The binder covered a patch of bacterial SsrA-binding protein where strands and loops presented leucine and valine side chains, bordered by histidines and charged residues. The starting design, a helical minibinder of 88 residues, laid its first two helices and their connecting loop across this surface.

Target sequence: MARDSEEIRVVASNRRARHDYLILEEFEAGLVLVGSEVKSLRGGKASIQEAYALVRGEEALLIGAHIPEYPWAHQHNHEPTRSRRLLLHAKQIAKIGKAVREKGVTLVPLALYFKGHLVKCSLALVKGKKTHDKRQAEREREDRREMRRAATRRTT

Starting binder sequence: SVEALWNILDKLIAAIQDAPDGGEGEGARQGQRIFDEIYRPLRDIDDDTSEREKRRVYRMMRRKGIRIARAIGVDVDEVLAIFEEEAQ

Backbone model:
Amino acid sequence: MARDSEEIRVVASNRRARHDYLILEEFEAGLVLVGSEVKSLRGGKASIQEAYALVRGEEALLIGAHIPEYPWAHQHNHEPTRSRRLLLHAKQIAKIGKAVREKGVTLVPLALYFKGHLVKCSLALVKGKKTHDKRQAEREREDRREMRRAATRRTT
Amino acid sequence: SVEALWNILDKLIAAIQDAPDGGEGEGARQGQRIFDEIYRPLRDIDDDTSEREKRRVYRMMRRKGIRIARAIGVDVDEVLAIFEEEAQ
């Protein structure tokens, strides 16, 4: 019953994140929104490509996510790029804060999505990639593939 | 369980956002303020927290959930159903 009603509908994704960053750890967070924002998201237009998240004190905030104004909300409309609170466990907030301070990593959103009626944000601790590192890693994977193929000729 | 308490939290915020007035106006703002009173102590609960403390938090969430229902103008029994579903 409840298990079958949890469908996922992605509203925004950060496709460049996988290309540009090494993802170290992912988290699912709730998101504190107002009604006009939820209605706008049901229309399926939001942008998180320039967004990031940070820890301030004991709270996590999503910065720079763009949720367009909802046309019929007039006086009750929201500021499209306002900062928004992320709902996370205190241990997650502490882990993120420590990682950002000590490892020079960044917290970025990977996706905004509906999980049933709930708005969720997938977050990741990320570290920058260099073009040379990606090319070297690709070459190392190909070399290992060739060596593995040669090694298995006796056991396969 | 900690997961059950968070499922309740998720359903409470969804109820506020989906309230009949569209999550707008004074009722929704009051509902959000009461929600914050729930969220702050809940996020500190983990698997190491005693069962007595988890039950105390559950009861607090239920009392404040009733206040949320009244603030946003929904049937209290709909909100209480959230708690009964997760109490198993």

All structures and binding changes were computed by a predictive model, not measured. Each variant was made from the incumbent, the best design up to that point, and all mutations were in the binder.

## Variant 1: D18L and R43K

D18, in helix 1, formed a salt bridge with target R42. R43, in helix 2, paired with target E58, lay against H89 and made a backbone hydrogen bond to A90. Applied to the starting design, the mutations were predicted to be binding-neutral and were not kept. L18 only grazed R42, while K43 preserved the salt bridge and the bond to A90. Lysine apparently could replace arginine, and the R42 pairing seemed dispensable.

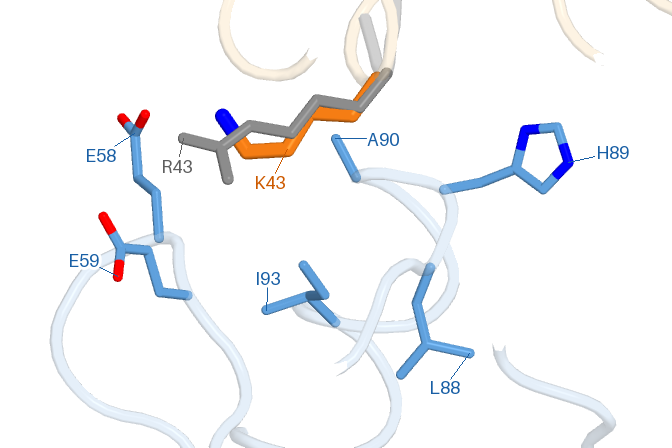
R43K near target E58, H89 and A90, with the old side chain gray, the new one orange and target residues blue. Here and below, any dashes link polar atoms that lie close in one sampled model; the description keeps to bonds found in a majority of the models.

## Variant 2: W6F and A14M

In helix 1, W6 rested on target L87, L88 and H89 and hydrogen-bonded to H89, while A14 grazed target L118. Relative to the incumbent, the mutations made the predicted interaction far weaker. The binder could not be placed reliably. Phenylalanine lacks tryptophan's breadth and ring NH, and methionine may have been too long, but their effects were not separated.

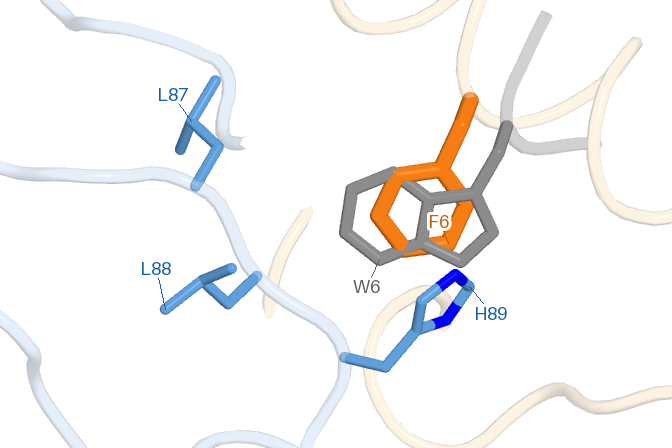
W6F beside target L87, L88 and H89.

## Variant 3: Y39R

Y39, in helix 2, lay against target L87 and hydrogen-bonded to the backbone of L88. Predicted binding strength for Y39R was far lower than for the incumbent. No dependable complex emerged. A flexible, charged side chain was probably a poor substitute for a ring that covered a leucine while positioning a hydroxyl by the backbone.

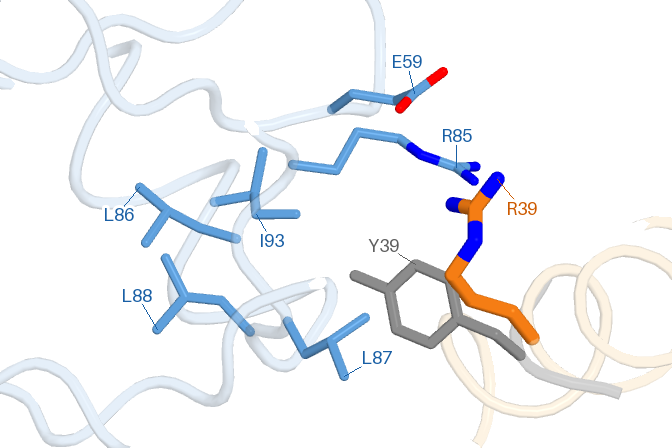
Y39R among target R85, L86, L87 and L88.

## Variant 4: D10Y

D10, in helix 1, touched target L118 and formed a salt bridge with K120. D10Y merited attention because it improved predicted binding, and it became the incumbent. Y10 contacted target G30, L87, L118 and K120, and binder R40 gained a salt bridge with target E59. Covering this largely nonpolar patch with a ring was apparently worth more than the lost charge pair.

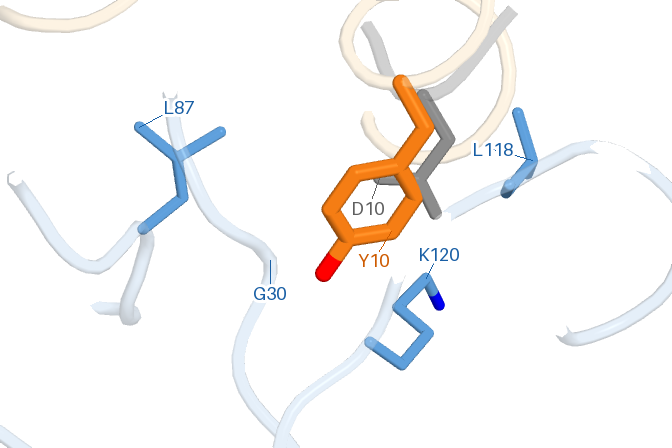
D10Y near target G30, L87, L118 and K120.

## Variant 5: V2A and R40E

V2, in helix 1, brushed target H89, and R40, in helix 2, paired with target E59. With V2A and R40E, the binder ended up binding worse in the prediction. Neither new residue kept a persistent contact, and binder R43 lost its packing against target E58 and H89. Placing an acid near these glutamates may have been unfavorable, although V2A could have contributed.

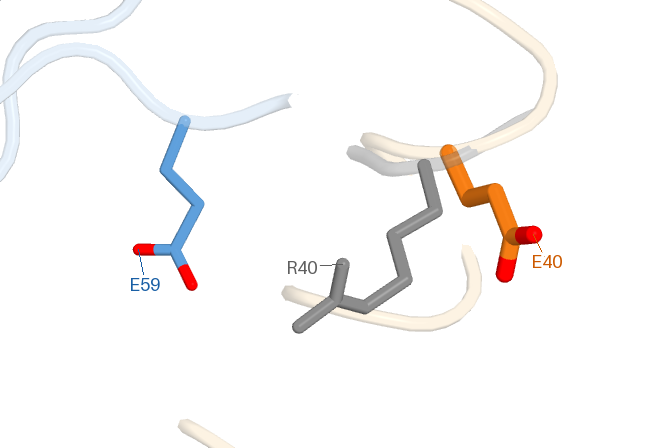
R40E near target E59.

## Variant 6: A14V and D44Y

A14 made only marginal contact with target L118, as did D44, in helix 2, with target A90. Applied to the incumbent, the mutations favored predicted binding, and both were carried forward. V14 nestled against target H117 and L118, while Y44 covered A90 and hydrogen-bonded to E58. Better filling at either site could have outweighed the loss of binder R40's salt bridge and R43's bond to the target E58 backbone.

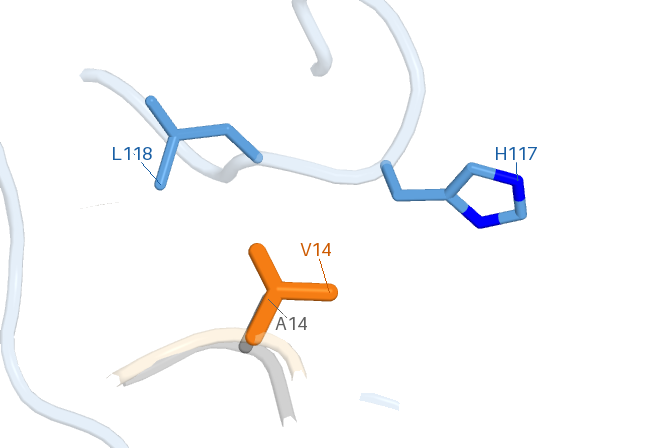
A14V beside target H117 and L118.

## Variant 7: Y10P

In the incumbent, Y10 rested against target L118. Y10P made the modelled interaction far weaker, leaving no trustworthy binding arrangement. Proline removed the aromatic ring and, lacking a backbone NH, probably distorted helix 1 as well.

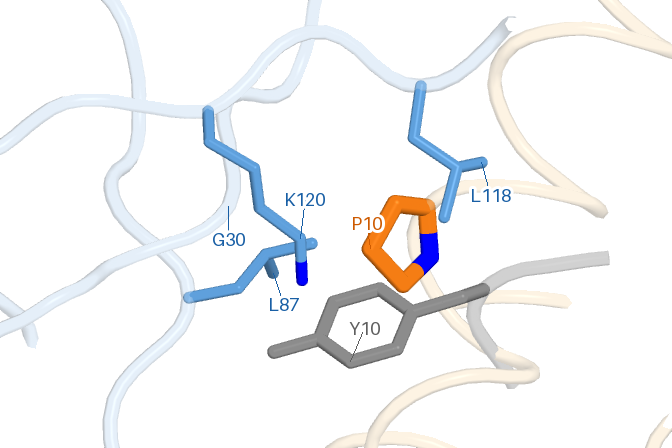
Y10P near target G30, L87, L118 and K120.

## Variant 8: D18F and Y39V

D18 paired with target R42, and Y39 engaged target L87 and the L88 backbone. Computed binding strength for this variant fell far below the incumbent's. F18 reached target V38, and V39 still touched L87 but lost the hydrogen bond. The backbone bond between binder G23 and target G35 also disappeared. Given the result for Y39R, losing the tyrosine was the likelier cause, though D18F was never tested alone.

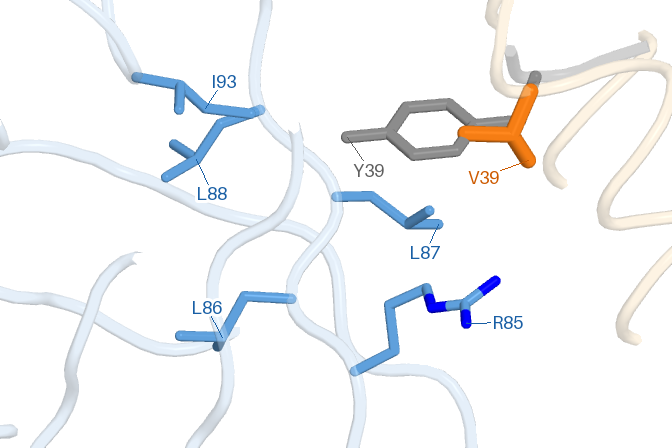
Y39V among target R85, L86, L87 and L88.

## Variant 9: Y10F and Q17L

Y10 contacted target L118, while Q17, also in helix 1, touched target V38 and hydrogen-bonded to the L33 backbone. The pair was notable because it severely impaired predicted binding. F10 contacted target L87, L118 and K120, and L17 contacted L33, V34 and V38. Ample nonpolar contact therefore did not suffice. Both mutations removed a hydrogen-bonding group, and either loss may have mattered.

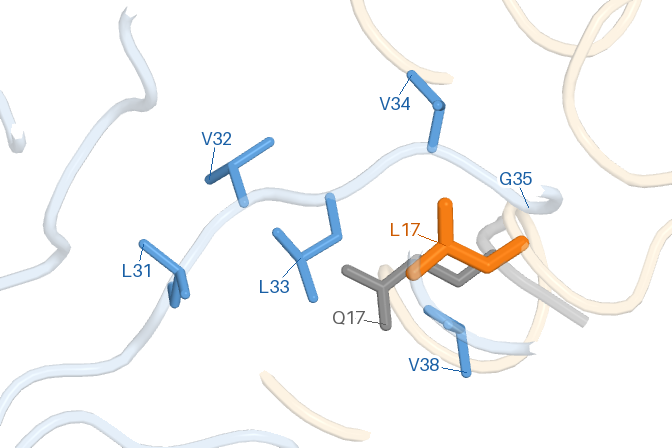
Q17L near target L33, V34 and V38.

## Variant 10: F35Y and Y39V

F35 and Y39, a turn apart in helix 2, both lay against target L87, with Y39 also bonding to the L88 backbone. With these mutations, the binder was expected to bind far worse. Its position on the target became uncertain. The result matched the earlier replacements of Y39, so it revealed little about the added hydroxyl at position 35.

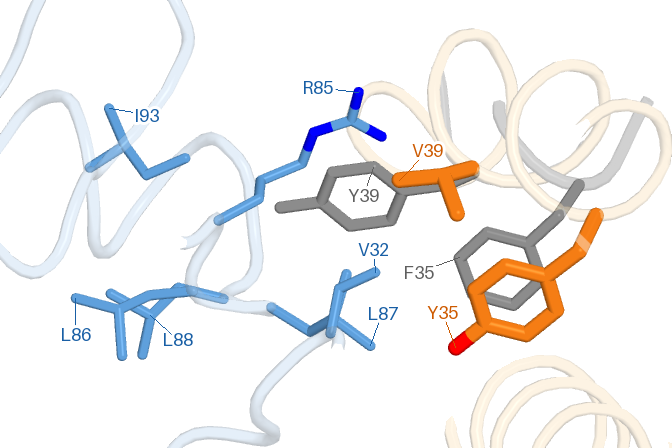
F35Y and Y39V near target V32, R85, L87 and L88.

## Variant 11: Q32A

Q32, in helix 2, hydrogen-bonded to the backbone of target L33. Applied to the incumbent, Q32A was binding-neutral in the model and was not retained. A32 made no lasting contact, while binder Y39 gained contact with target R85. The glutamine's bond seemed expendable, perhaps because binder Q17 addressed the same target residue.

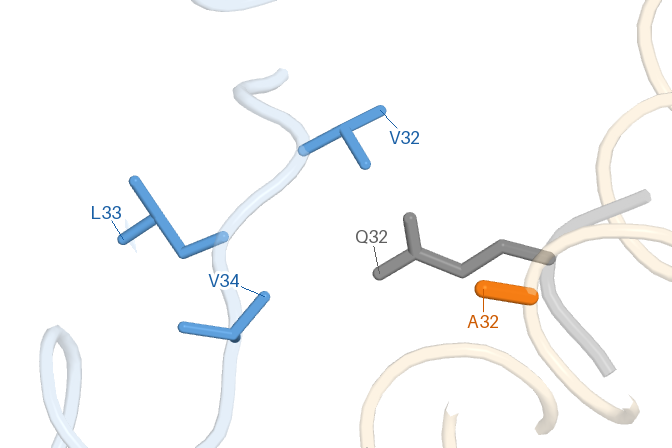
Q32A near target V32, L33 and V34.

## Variant 12: I13F and R43Y

I13, in helix 1, skimmed target V32 and L118. R43 contacted target E58, H89 and A90, forming a salt bridge with the glutamate. Relative to the incumbent, the mutations made the predicted interaction far weaker. No credible docking was obtained. Tyrosine, unlike the lysine tried earlier, could not preserve the charge pair, but crowding by F13 was also plausible.

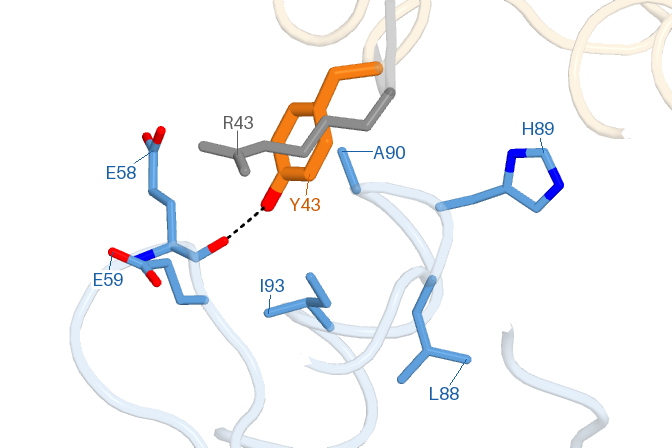
R43Y near target E58, H89 and A90.

## Variant 13: Q17I

Q17 touched target V38 and hydrogen-bonded to the L33 backbone. Predicted binding strength for Q17I was lower than for the incumbent. I17 contacted both target residues, but its side chain could not form the bond. Together with variant 9, this suggested that the site needed a polar group able to satisfy the target backbone.

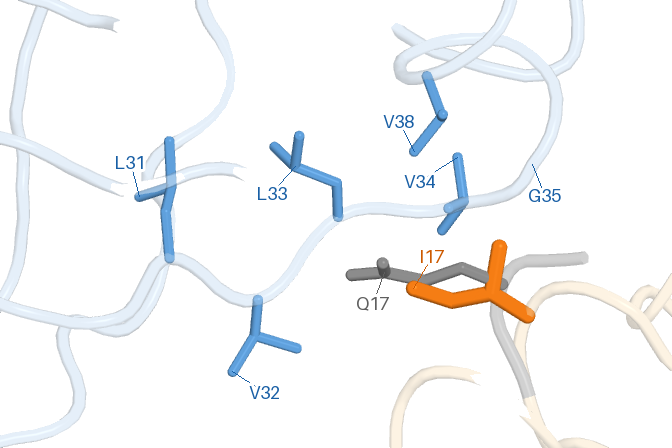
Q17I near target L33, V34 and V38.

## Variant 14: D18E and E24D

D18 paired with target R42, and E24, in the loop after helix 1, touched target S36. The pair was of interest because it improved computed binding, and it became the incumbent. E18 lay against target H117 and hydrogen-bonded to it, D24 contacted target V34, and the backbone of binder G22 gained a bond to target K39. With charge unchanged, side-chain length probably mattered, although neither mutation could be credited alone.

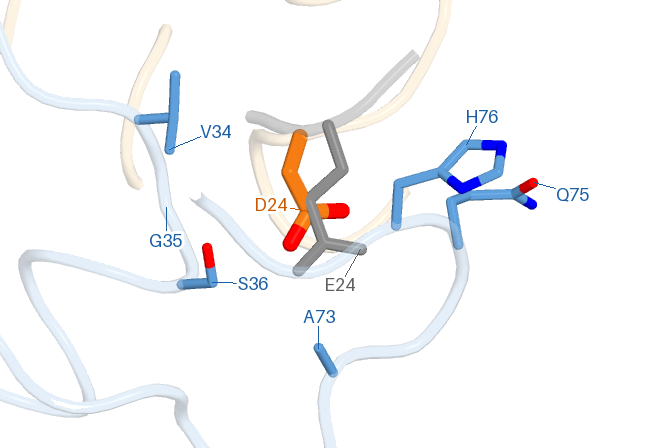
E24D near target V34, G35, S36 and H76.

## Variant 15: R55E

R55, in helix 3, had no persistent contact with the target. With R55E, the binder was predicted to bind about as well as before, and the incumbent stood. E55 likewise made no contact, probably lying too far from the target for the charge reversal to matter.

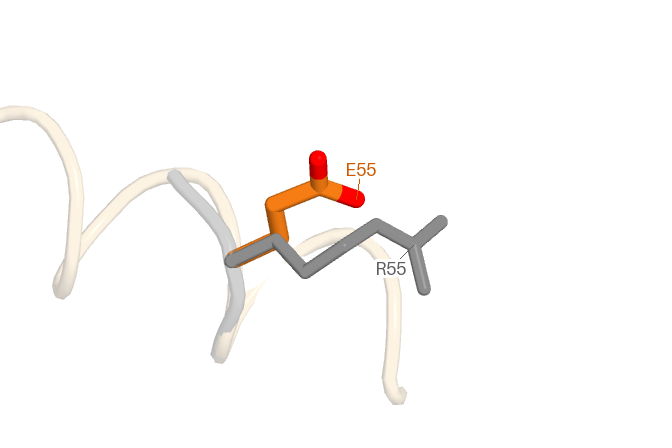
R55E, with no target residue close enough to be drawn.

## Variant 16: K11R

K11 sat in helix 1 without steadily engaging the target. K11R was predicted to be binding-neutral and was not adopted. R11 also found no partner, as might be expected for a conservative exchange outside the helix's binding face.

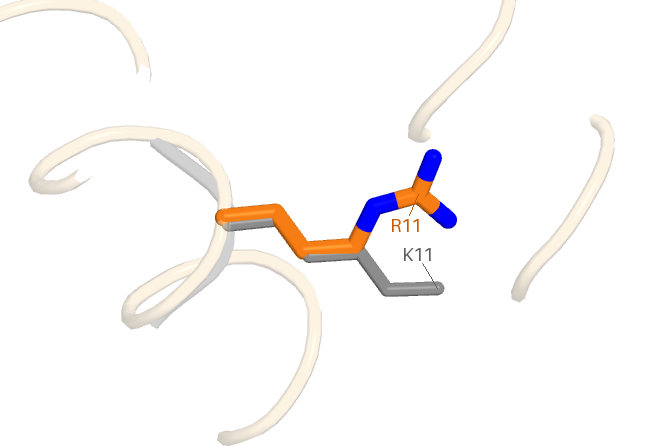
K11R, with no target residue near enough to appear.

## Variant 17: V14A and D46T

V14 rested on target H117 and L118, and D46, in the loop after helix 2, formed a salt bridge with target K91. Relative to the incumbent, the mutations made the modelled interaction weaker. A14 only grazed its neighbors, T46 touched K91 without a charge pair, and binder Y10 lost a hydrogen bond to target K120. The decline fitted a useful role for valine, but the lost salt bridge could equally have explained it.

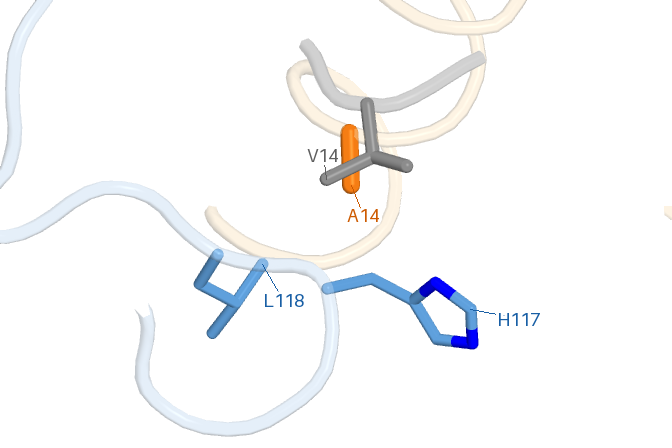
V14A beside target H117 and L118.

## Variant 18: D48E

D48, in the same loop as D46, made only glancing contact with target K91. Predicted binding strength for D48E was level with the incumbent, which was retained. E48 stayed just as marginal, so the extra length apparently offered nothing at this edge.

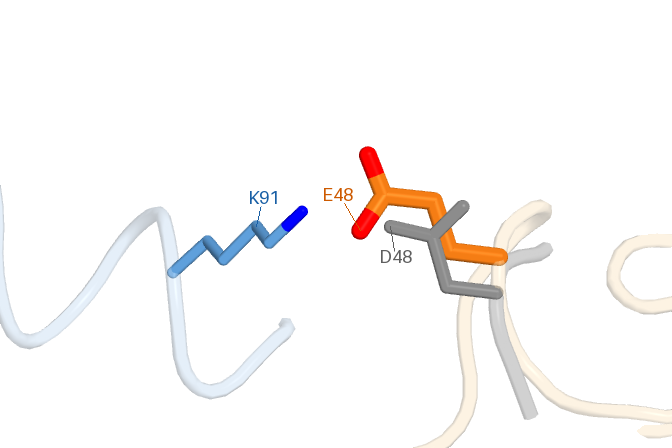
D48E near target K91.

## The final design

The best design was variant 14, carrying D10Y, A14V, D18E, E24D and D44Y. It was predicted to bind far better than the starting design, with a confidently modelled interface.

Final binder sequence: SVEALWNILYKLIVAIQEAPDGGDGEGARQGQRIFDEIYRPLRYIDDDTSEREKRRVYRMMRRKGIRIARAIGVDVDEVLAIFEEEAQ

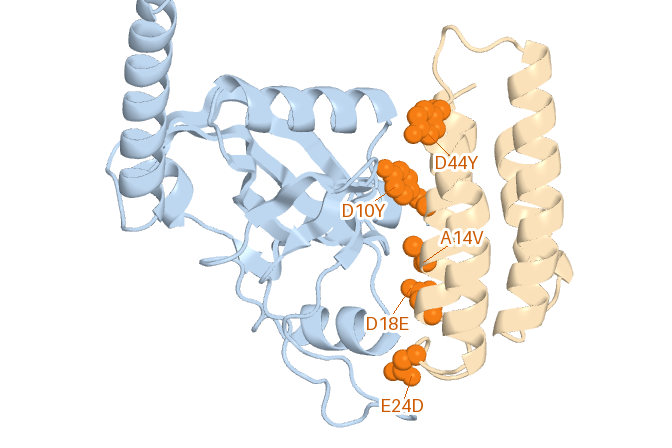
The final complex, with the target pale blue, the binder pale orange and side chains differing from the start as orange spheres.

## What the predictions favored

The predictions favored aromatic cover for the target's leucines, combined with well-placed hydrogen bonds. The clearest cases were binder Y39, against target L87 and the L86 and L88 backbone, and Y10, against target L118 and K120. Binder Q17 supplied an amide for the target L33 backbone. Binder W6 and F35 completed the cover around target L87, although neither was tested alone.

Evidence from paired mutations supported a compact nonpolar side chain such as valine at binder position 14, by target H117 and L118, and tyrosine at 44, by target E58 and A90. It also supported a positive residue at 43 for target E58, an acid at 46 for target K91, and glutamate at 18 together with aspartate at 24.

The predictions argued against replacing Y39, putting proline at position 10 or making position 17 aliphatic. Less certainly, they disfavored an acid at 40 and bulkier residues at 13. The changes tried at binder positions 11, 32, 48 and 55 made little predicted difference.